Target, a putative Se/S carrier protein-like domain-containing protein from Oscillospiraceae: MGKSIIVVKSITYAMRGQQLLNNYGISAYIERNLGAASKYGCGYSIRVKTNEAARAAEILKSYGIRVVDILPIGGGGA

Starting nanobody, numbered sequentially: QVQLQESGGGLVQAGGSLRLSCAASGRGLSSYVFGWFRQAPGTEREFVAAIIWSGGTTYYADSVKGRFTISIDKAKNTVYLQMNSLKPEDTAVYYCAAADESDEDGTIEYWGQGTQVTVSS

Structure prediction before any mutation:
């Protein structure tokens, strides 16, 4: 419980995003997540705490990193 | 197109060290970012480390920062992952990957076959 993924299209955006979020004190973890990205094809996920996901997405967008979607992980809570 | 071949995987005791190699061949390698992902049973492929060929900028997952070092030998077209202070949780298949850093849509990426790293306690 408490994890969300921020979907981005490229590994480059995922890497830049992780570094940026770490600089803002947000723990971020990159996965190649086919299930979560199936709507948009194969993609990359930046996994963060759910309570930080909205702020994380705002930070990424403010630095020009396109956020495709934000999704909760698994069916653990719901 | 780019071809990637990993080597250097194996069995090592906790606290030990191992160096992975990724030999790259193809055109335009200087426009690529190269990296390592790993996958343990029952998990997604997780990011480990990456290096931008042209500028040498490096990125690391928090779980490996300070223990792993990625580097590149441009003369040999080879990317290395030096893994120190290994832990059992580092056990995984490690994959080399390459992506064209200029392709914002991420449509150009290549993957190796993977090399097993097993860390015994």

All complexes here are computer models, and the binding outcomes are predictions, not measurements.

Problem: The nanobody's Tyr59, in CDR2, packs on target Met15 and Gln19, while Glu104, in CDR3, grazes Ser10 and Tyr13. Is the p.Tyr59Glu, p.Glu104Val variant predicted to bind worse than the starting design, our reference?

Solution: Yes, and it has no reliable pose. Swapping a ring for a charge beside greasy Met15 may contribute.

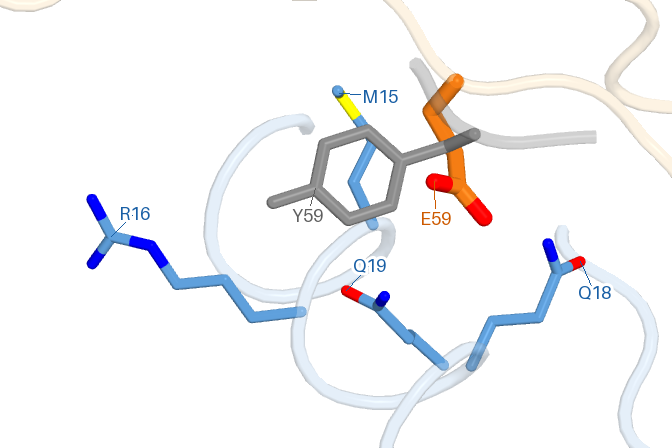
p.Tyr59Glu near target Met15 and Gln19, with the old side chain gray, the new orange and target residues blue. The close-ups each come from a single predicted structure, whose polar contacts are dashed; only those that persist from model to model count as bonds in the text.

Problem: Binder Glu109, in CDR3, salt-bridges to target Arg32 and hydrogen-bonds to Tyr44. Does p.Glu109Ile, with p.Tyr59Lys, strengthen or weaken the modelled complex?

Solution: It weakens it greatly, leaving the placement uncertain. Isoleucine can form neither polar link, and position 59 again lacks a ring.

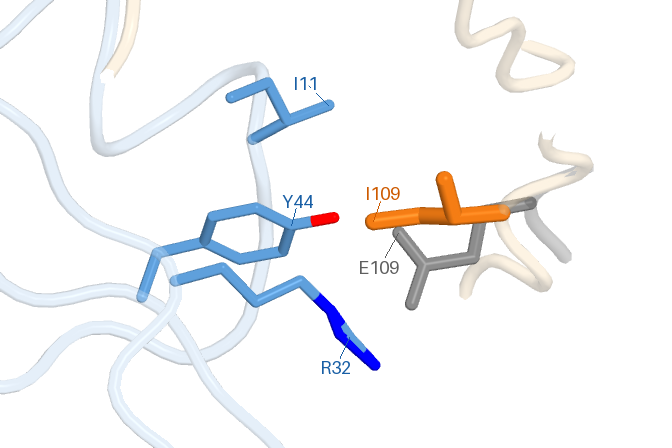
p.Glu109Ile overlaid on the earlier pose, near target Arg32 and Tyr44.

Problem: Binder Val33, in CDR1, rests on target Met15, and Glu101, in CDR3, skims Thr12 and Arg16. Is tighter binding expected with p.Val33Ala and p.Glu101Tyr?

Solution: Yes, and this becomes the reference. The pose shifts, and binder Arg45 loses its backbone bond to target Arg32. Ala33 still touches Met15, while Tyr101 packs on Thr12, Met15 and Arg16, with a backbone hydrogen bond to Arg16. The ring plausibly covers this helix better, perhaps using room left by alanine.

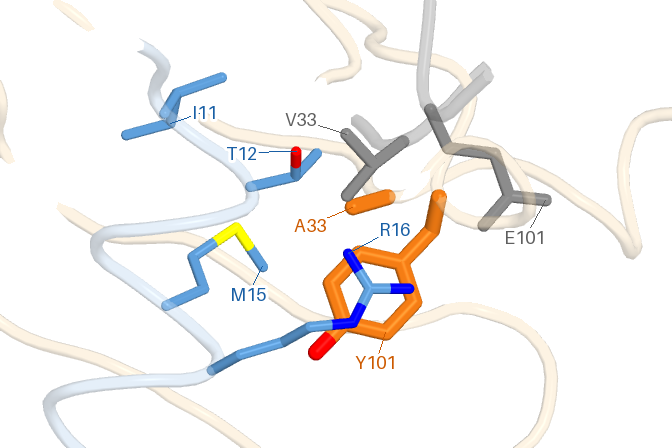
p.Glu101Tyr and p.Val33Ala near target Thr12, Met15 and Arg16.

Problem: Binder Tyr59 now lies against target Met15, Gln18 and Ile30, while Asp105, in CDR3, hydrogen-bonds to Ser10 and packs on Tyr13. Do p.Tyr59Gly and p.Asp105Tyr worsen predicted binding?

Solution: Yes, greatly, and no dependable pose emerges. Glycine offers no side chain to pack, and tyrosine may not replace the acid's bonding.

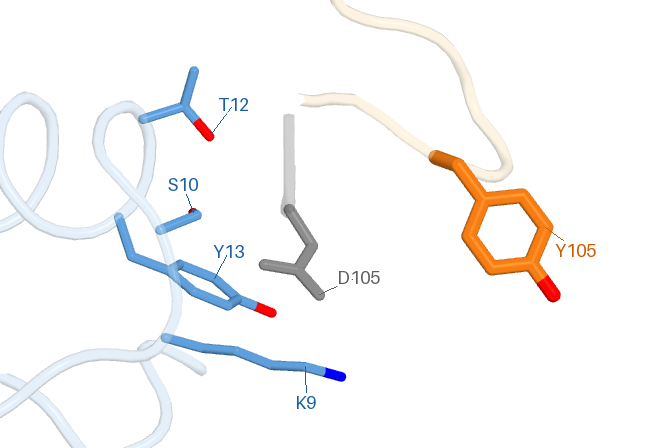
p.Asp105Tyr overlaid on the earlier pose, near target Ser10 and Tyr13.

Problem: Binder Ala99, in CDR3, brushes target Ile11 and Thr12, and Tyr101 covers Thr12, Met15 and Arg16. Do p.Ala99Pro and p.Tyr101Ser strengthen or weaken the predicted complex?

Solution: They weaken it severely, with no trustworthy pose. Serine probably leaves that patch bare, and proline may distort the loop.

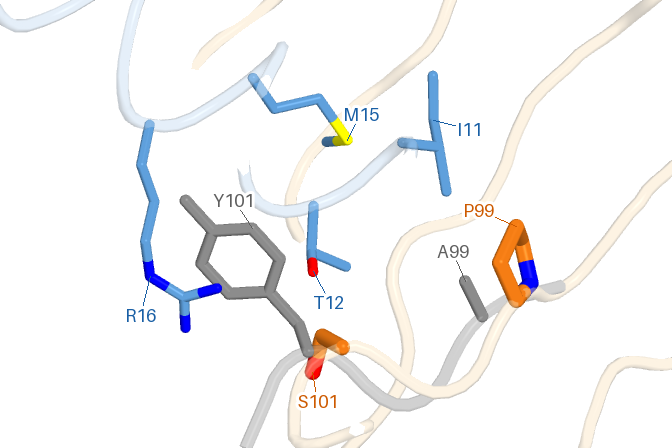
p.Tyr101Ser and p.Ala99Pro overlaid on the earlier pose, near target Thr12 and Met15.

Problem: Binder Tyr59 packs on target Met15, Gln18 and Ile30, and Glu104 makes a backbone hydrogen bond to Thr12. Is the p.Tyr59Trp, p.Glu104Trp variant predicted to bind more tightly?

Solution: Yes, and both mutations join the reference. Trp59 keeps the packing and hydrogen-bonds to the Met15 backbone. Trp104 keeps its bond and packs on Tyr13, Arg16 and Ile65. Broader rings likely bury more surface, though their contributions cannot be separated.

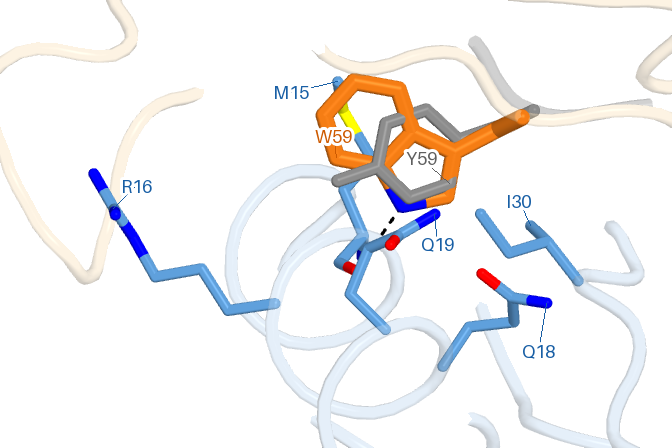
p.Tyr59Trp near target Met15, Gln18 and Ile30.

Problem: Binder Asp105 bonds to target Ser10, and Ile108, also in CDR3, grazes Ile11 and Tyr44. Is binding expected to worsen with p.Asp105Ile and p.Ile108Val?

Solution: Yes. Val108 remains peripheral, and Ile105 packs on target Tyr13 without the Ser10 hydrogen bond, a plausible cost.

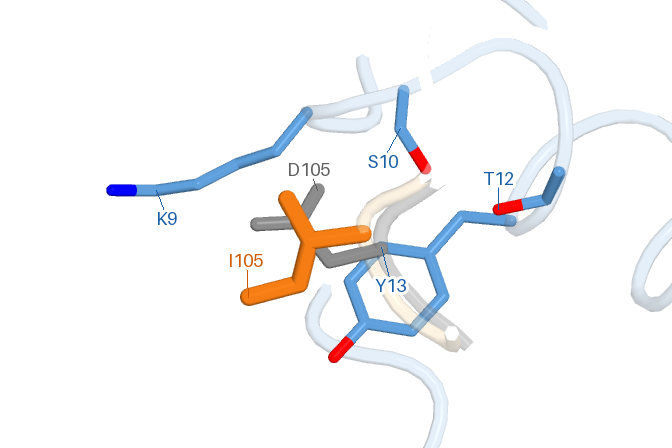
p.Asp105Ile near target Ser10 and Tyr13.

Problem: Binder Thr57, in CDR2, skims target Gln19, and Asp103, in CDR3, makes a backbone hydrogen bond to Thr12. Do p.Thr57His and p.Asp103Gln strengthen or weaken the modelled complex?

Solution: They weaken it. His57 stays marginal, Gln103 bonds to target Arg16 instead, and binder Trp104 gains a bond to the target's Gly64 backbone. These contacts do not explain the decline.

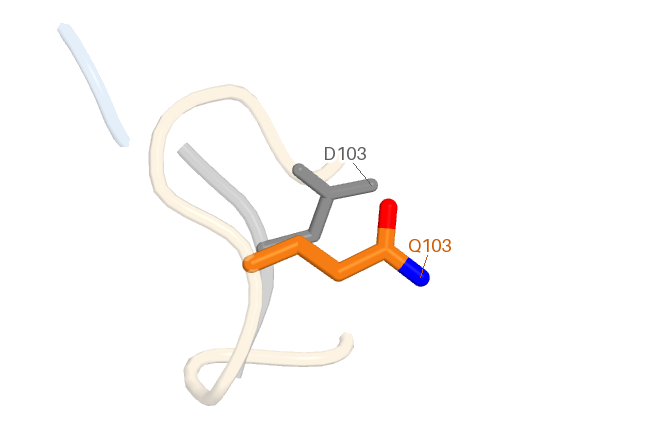
p.Asp103Gln, with no target residue close enough to draw.

Problem: Binder Thr57 and Asp100, the latter in CDR3, only brush target Gln19 and Thr12, respectively. Do p.Thr57Ile and p.Asp100Glu tighten predicted binding?

Solution: No, it is far weaker, without a credible pose. Such light contacts offer no explanation, though loop shape may matter.

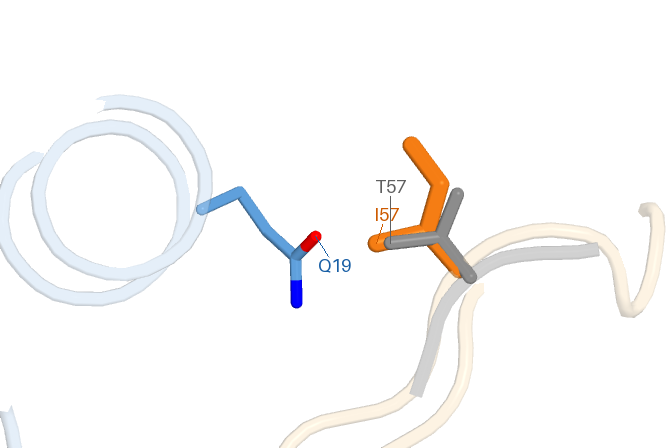
p.Thr57Ile overlaid on the earlier pose, near target Gln19.

Problem: Binder Asp103 and Asp105 hydrogen-bond to target Thr12 and Ser10, respectively. Is the p.Asp103Ala, p.Asp105Gly variant a worse binder in the model?

Solution: Yes, much worse. Both new residues merely graze the target and both bonds vanish, which probably loosens the grip of CDR3.

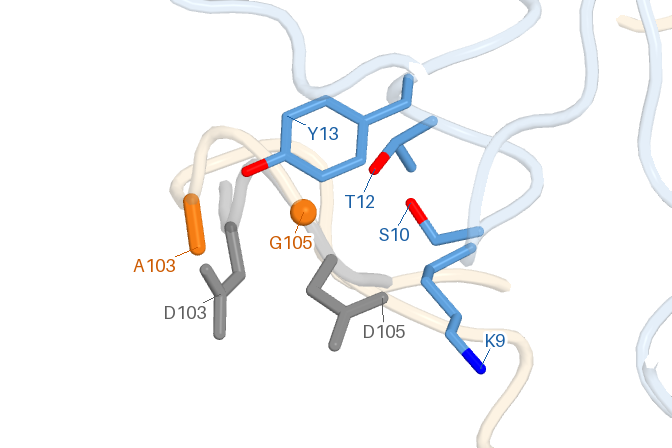
p.Asp105Gly and p.Asp103Ala near target Ser10, Thr12 and Tyr13.

Problem: Binder Ser31, in CDR1, has no lasting target contact, whereas Tyr101 lies across target Thr12, Met15 and Arg16. Do p.Ser31Asp and p.Tyr101Glu strengthen or weaken the computed complex?

Solution: They weaken it sharply, and the pose is unresolved. Even with Arg16 nearby, an acid seems a poor substitute for the ring.

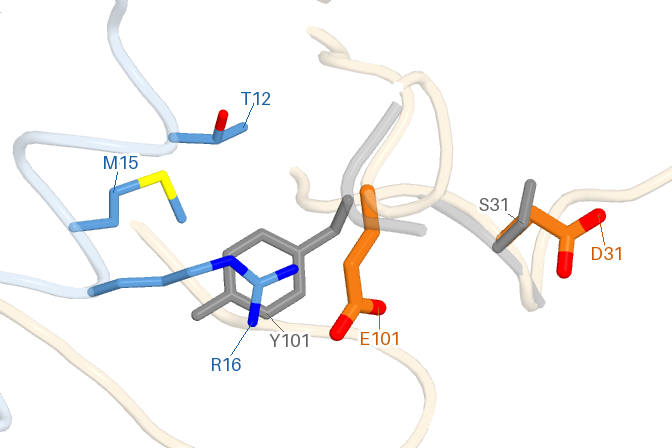
p.Tyr101Glu and p.Ser31Asp overlaid on the earlier pose, near target Met15 and Arg16.

Problem: Binder Tyr101 and Trp104 both pack on target Arg16 and its neighbors. Is tighter binding predicted with p.Tyr101Asp and p.Trp104Asp?

Solution: No, far weaker binding, with no reliable placement. Added negative charge apparently cannot repay the lost aromatic surface.

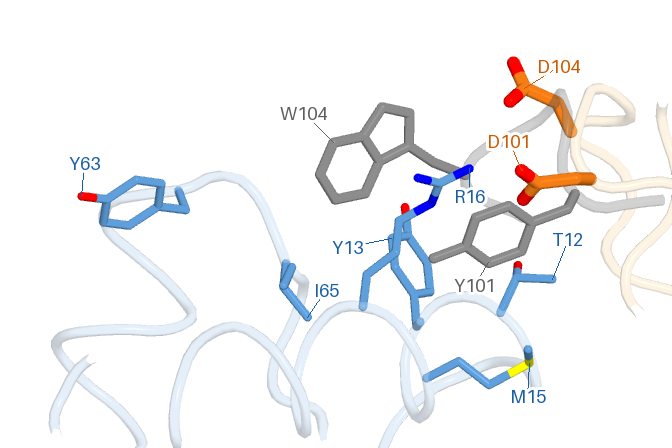
p.Tyr101Asp and p.Trp104Asp overlaid on the earlier pose, near target Tyr13, Met15 and Arg16.

Problem: Binder Ala33 touches target Met15, and Asp105 engages Ser10 and Tyr13. Do p.Ala33Ile and p.Asp105Ser worsen predicted binding?

Solution: Yes, greatly, leaving no dependable pose. Isoleucine may crowd Met15, and serine lacks aspartate's charge and reach.

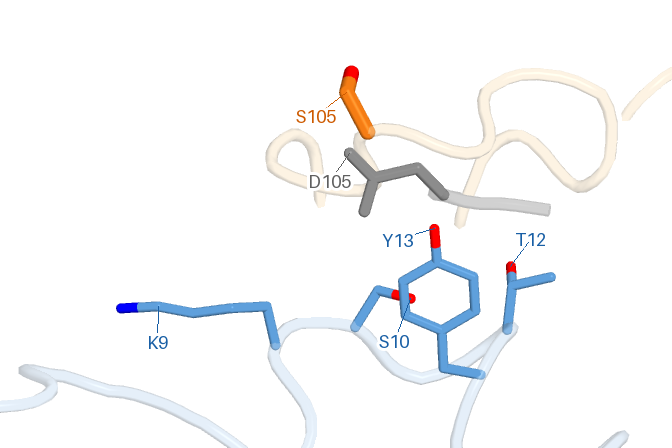
p.Asp105Ser near target Ser10 and Tyr13.

Problem: Binder Ser102, in CDR3, just grazes target Arg16. Does p.Ser102Lys strengthen or weaken the modelled complex?

Solution: It weakens it greatly. Lysine adds no contact, and binder Trp104 loses its backbone bond to target Thr12, suggesting that the longer side chain disturbs the loop.

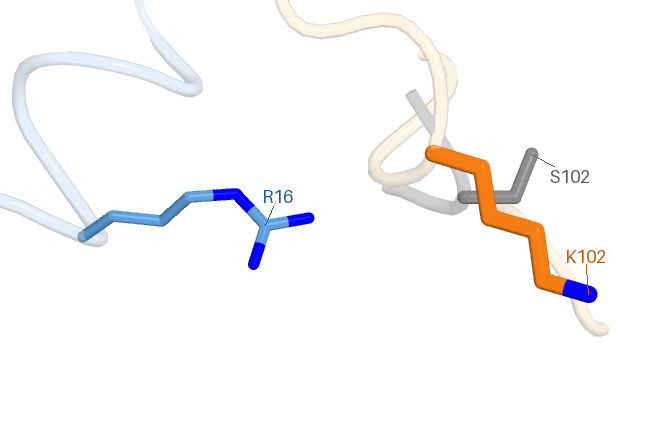
p.Ser102Lys near target Arg16.

Problem: Binder Tyr101 covers target Thr12, Met15 and Arg16, and Asp105 bonds to Ser10. Is the p.Tyr101Trp, p.Asp105Leu variant expected to bind more tightly?

Solution: No, more weakly. Trp101 keeps Met15 and Arg16 but loses Thr12, and Leu105 trades the Ser10 bond for a backbone bond to Tyr13. The pose shifts, and binder Phe37 leaves target Arg32 and Tyr44. The extra bulk may fit less well.

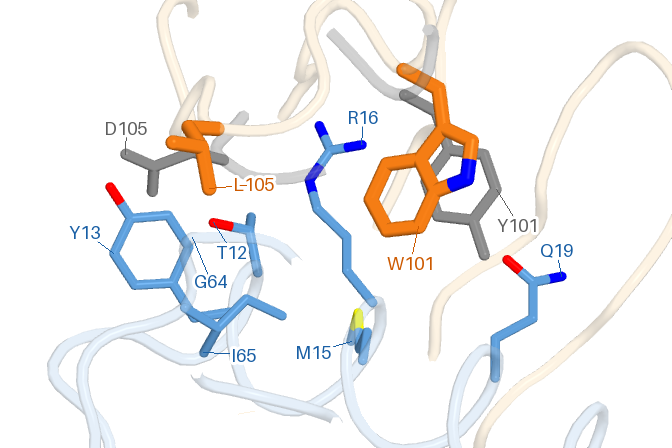
p.Tyr101Trp and p.Asp105Leu near target Tyr13, Met15 and Arg16, with the old binder overlaid on the new pose.

Problem: Binder Asp105 hydrogen-bonds to target Ser10 and packs on Tyr13. Does p.Asp105Glu make predicted binding worse?

Solution: No, better, and it enters the reference. Glu105 packs on and hydrogen-bonds to Tyr13 and salt-bridges to Arg66, while binder Trp104 gains a backbone bond to Ser10. The extra methylene probably brings the acid within reach of Arg66 in this pose.

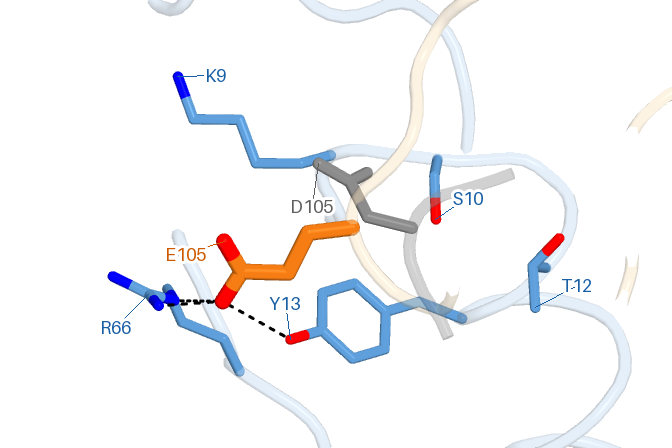
p.Asp105Glu near target Ser10, Tyr13 and Arg66.

Problem: Binder Ser102 skims target Arg16, and Glu105 holds Tyr13 and Arg66. Do p.Ser102Leu and p.Glu105Gly strengthen or weaken the predicted complex?

Solution: They weaken it severely, with no credible pose. Glycine cannot form the salt bridge, and leucine may be too bulky.

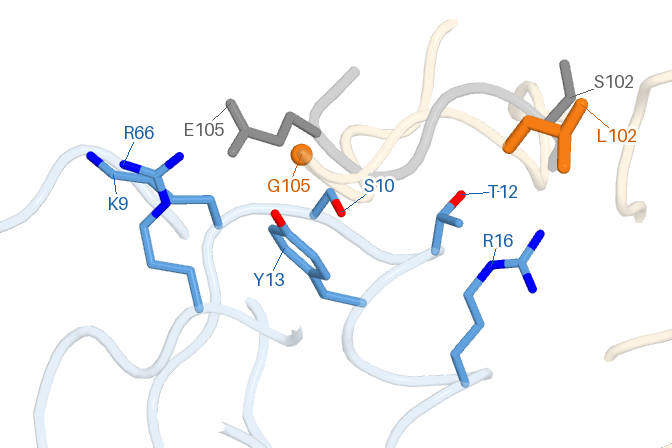
p.Glu105Gly and p.Ser102Leu overlaid on the earlier pose, near target Tyr13, Arg16 and Arg66.

Problem: Binder Ser102 sits at the edge of target Arg16. Does p.Ser102Glu tighten modelled binding?

Solution: No, it is much weaker. Glutamate forms no salt bridge. Binder Trp104 gains packing on target Ile65, but Glu105 loses its bond to Tyr13 and Glu109 leaves Tyr44. Since both charges fare badly here, size or loop geometry is the likelier issue.

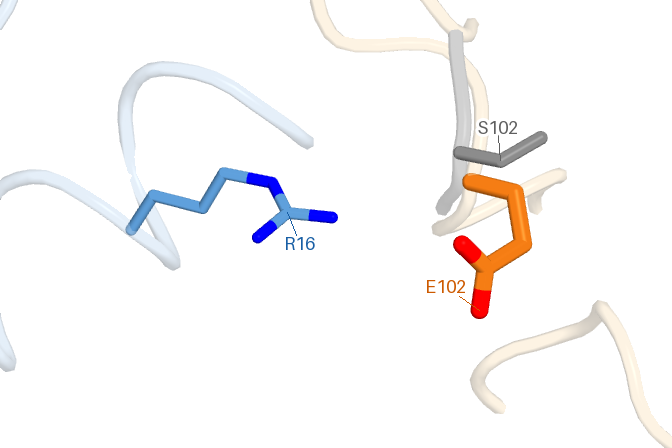
p.Ser102Glu near target Arg16.

Problem: Binder Ala50, in CDR2, touches target Met15, and Trp59 packs on Met15, Gln18 and Ile30. Is the p.Ala50Phe, p.Trp59Arg variant predicted to bind worse?

Solution: Yes, far worse, and its placement is uncertain. Phenylalanine may crowd Met15, while arginine puts charge where a ring fitted.

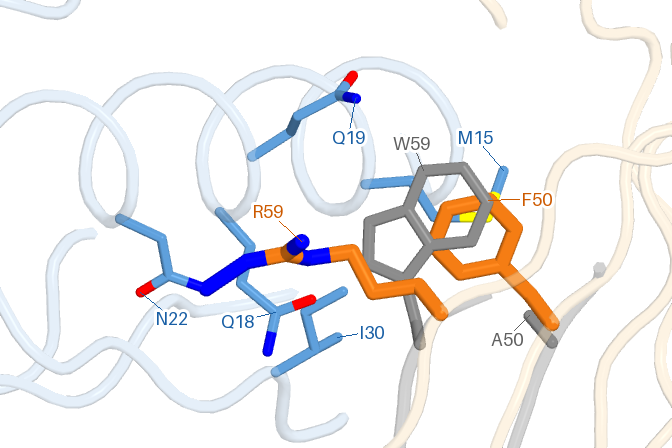
p.Ala50Phe and p.Trp59Arg near target Met15, Gln18 and Ile30.

The best design carries p.Val33Ala, p.Tyr59Trp, p.Glu101Tyr, p.Glu104Trp and p.Asp105Glu. It is predicted to bind far better than the start, with a confidently modelled interface.

Final sequence: QVQLQESGGGLVQAGGSLRLSCAASGRGLSSYAFGWFRQAPGTEREFVAAIIWSGGTTWYADSVKGRFTISIDKAKNTVYLQMNSLKPEDTAVYYCAAADYSDWEGTIEYWGQGTQVTVSS

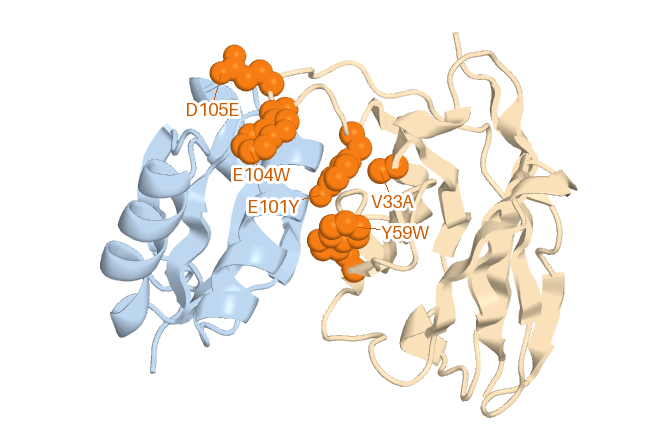
The whole final complex, target pale blue and binder pale orange, with changed side chains as orange spheres.

The predictions favor aromatic cover for the target helix spanning Thr12 to Gln19. Binder Trp59 and Tyr101 flank target Met15, with small alanines at binder positions 33 and 50, while Trp104 lies on Tyr13 and Arg16. Most evidence comes from paired mutations, but a single change supports glutamate at 105, which reaches target Tyr13 and Arg66. Binder Glu109 and framework Phe37 meet target Tyr44, and framework Phe47 and Asp62 meet Ile30 and Arg47, respectively.

The models disfavor replacing the interface rings with small or charged residues, removing the acids at 103, 105 or 109, and adding bulk at 33 or 50. They also favor keeping serine at 102, where a long side chain of either charge is costly despite scarcely touching the target.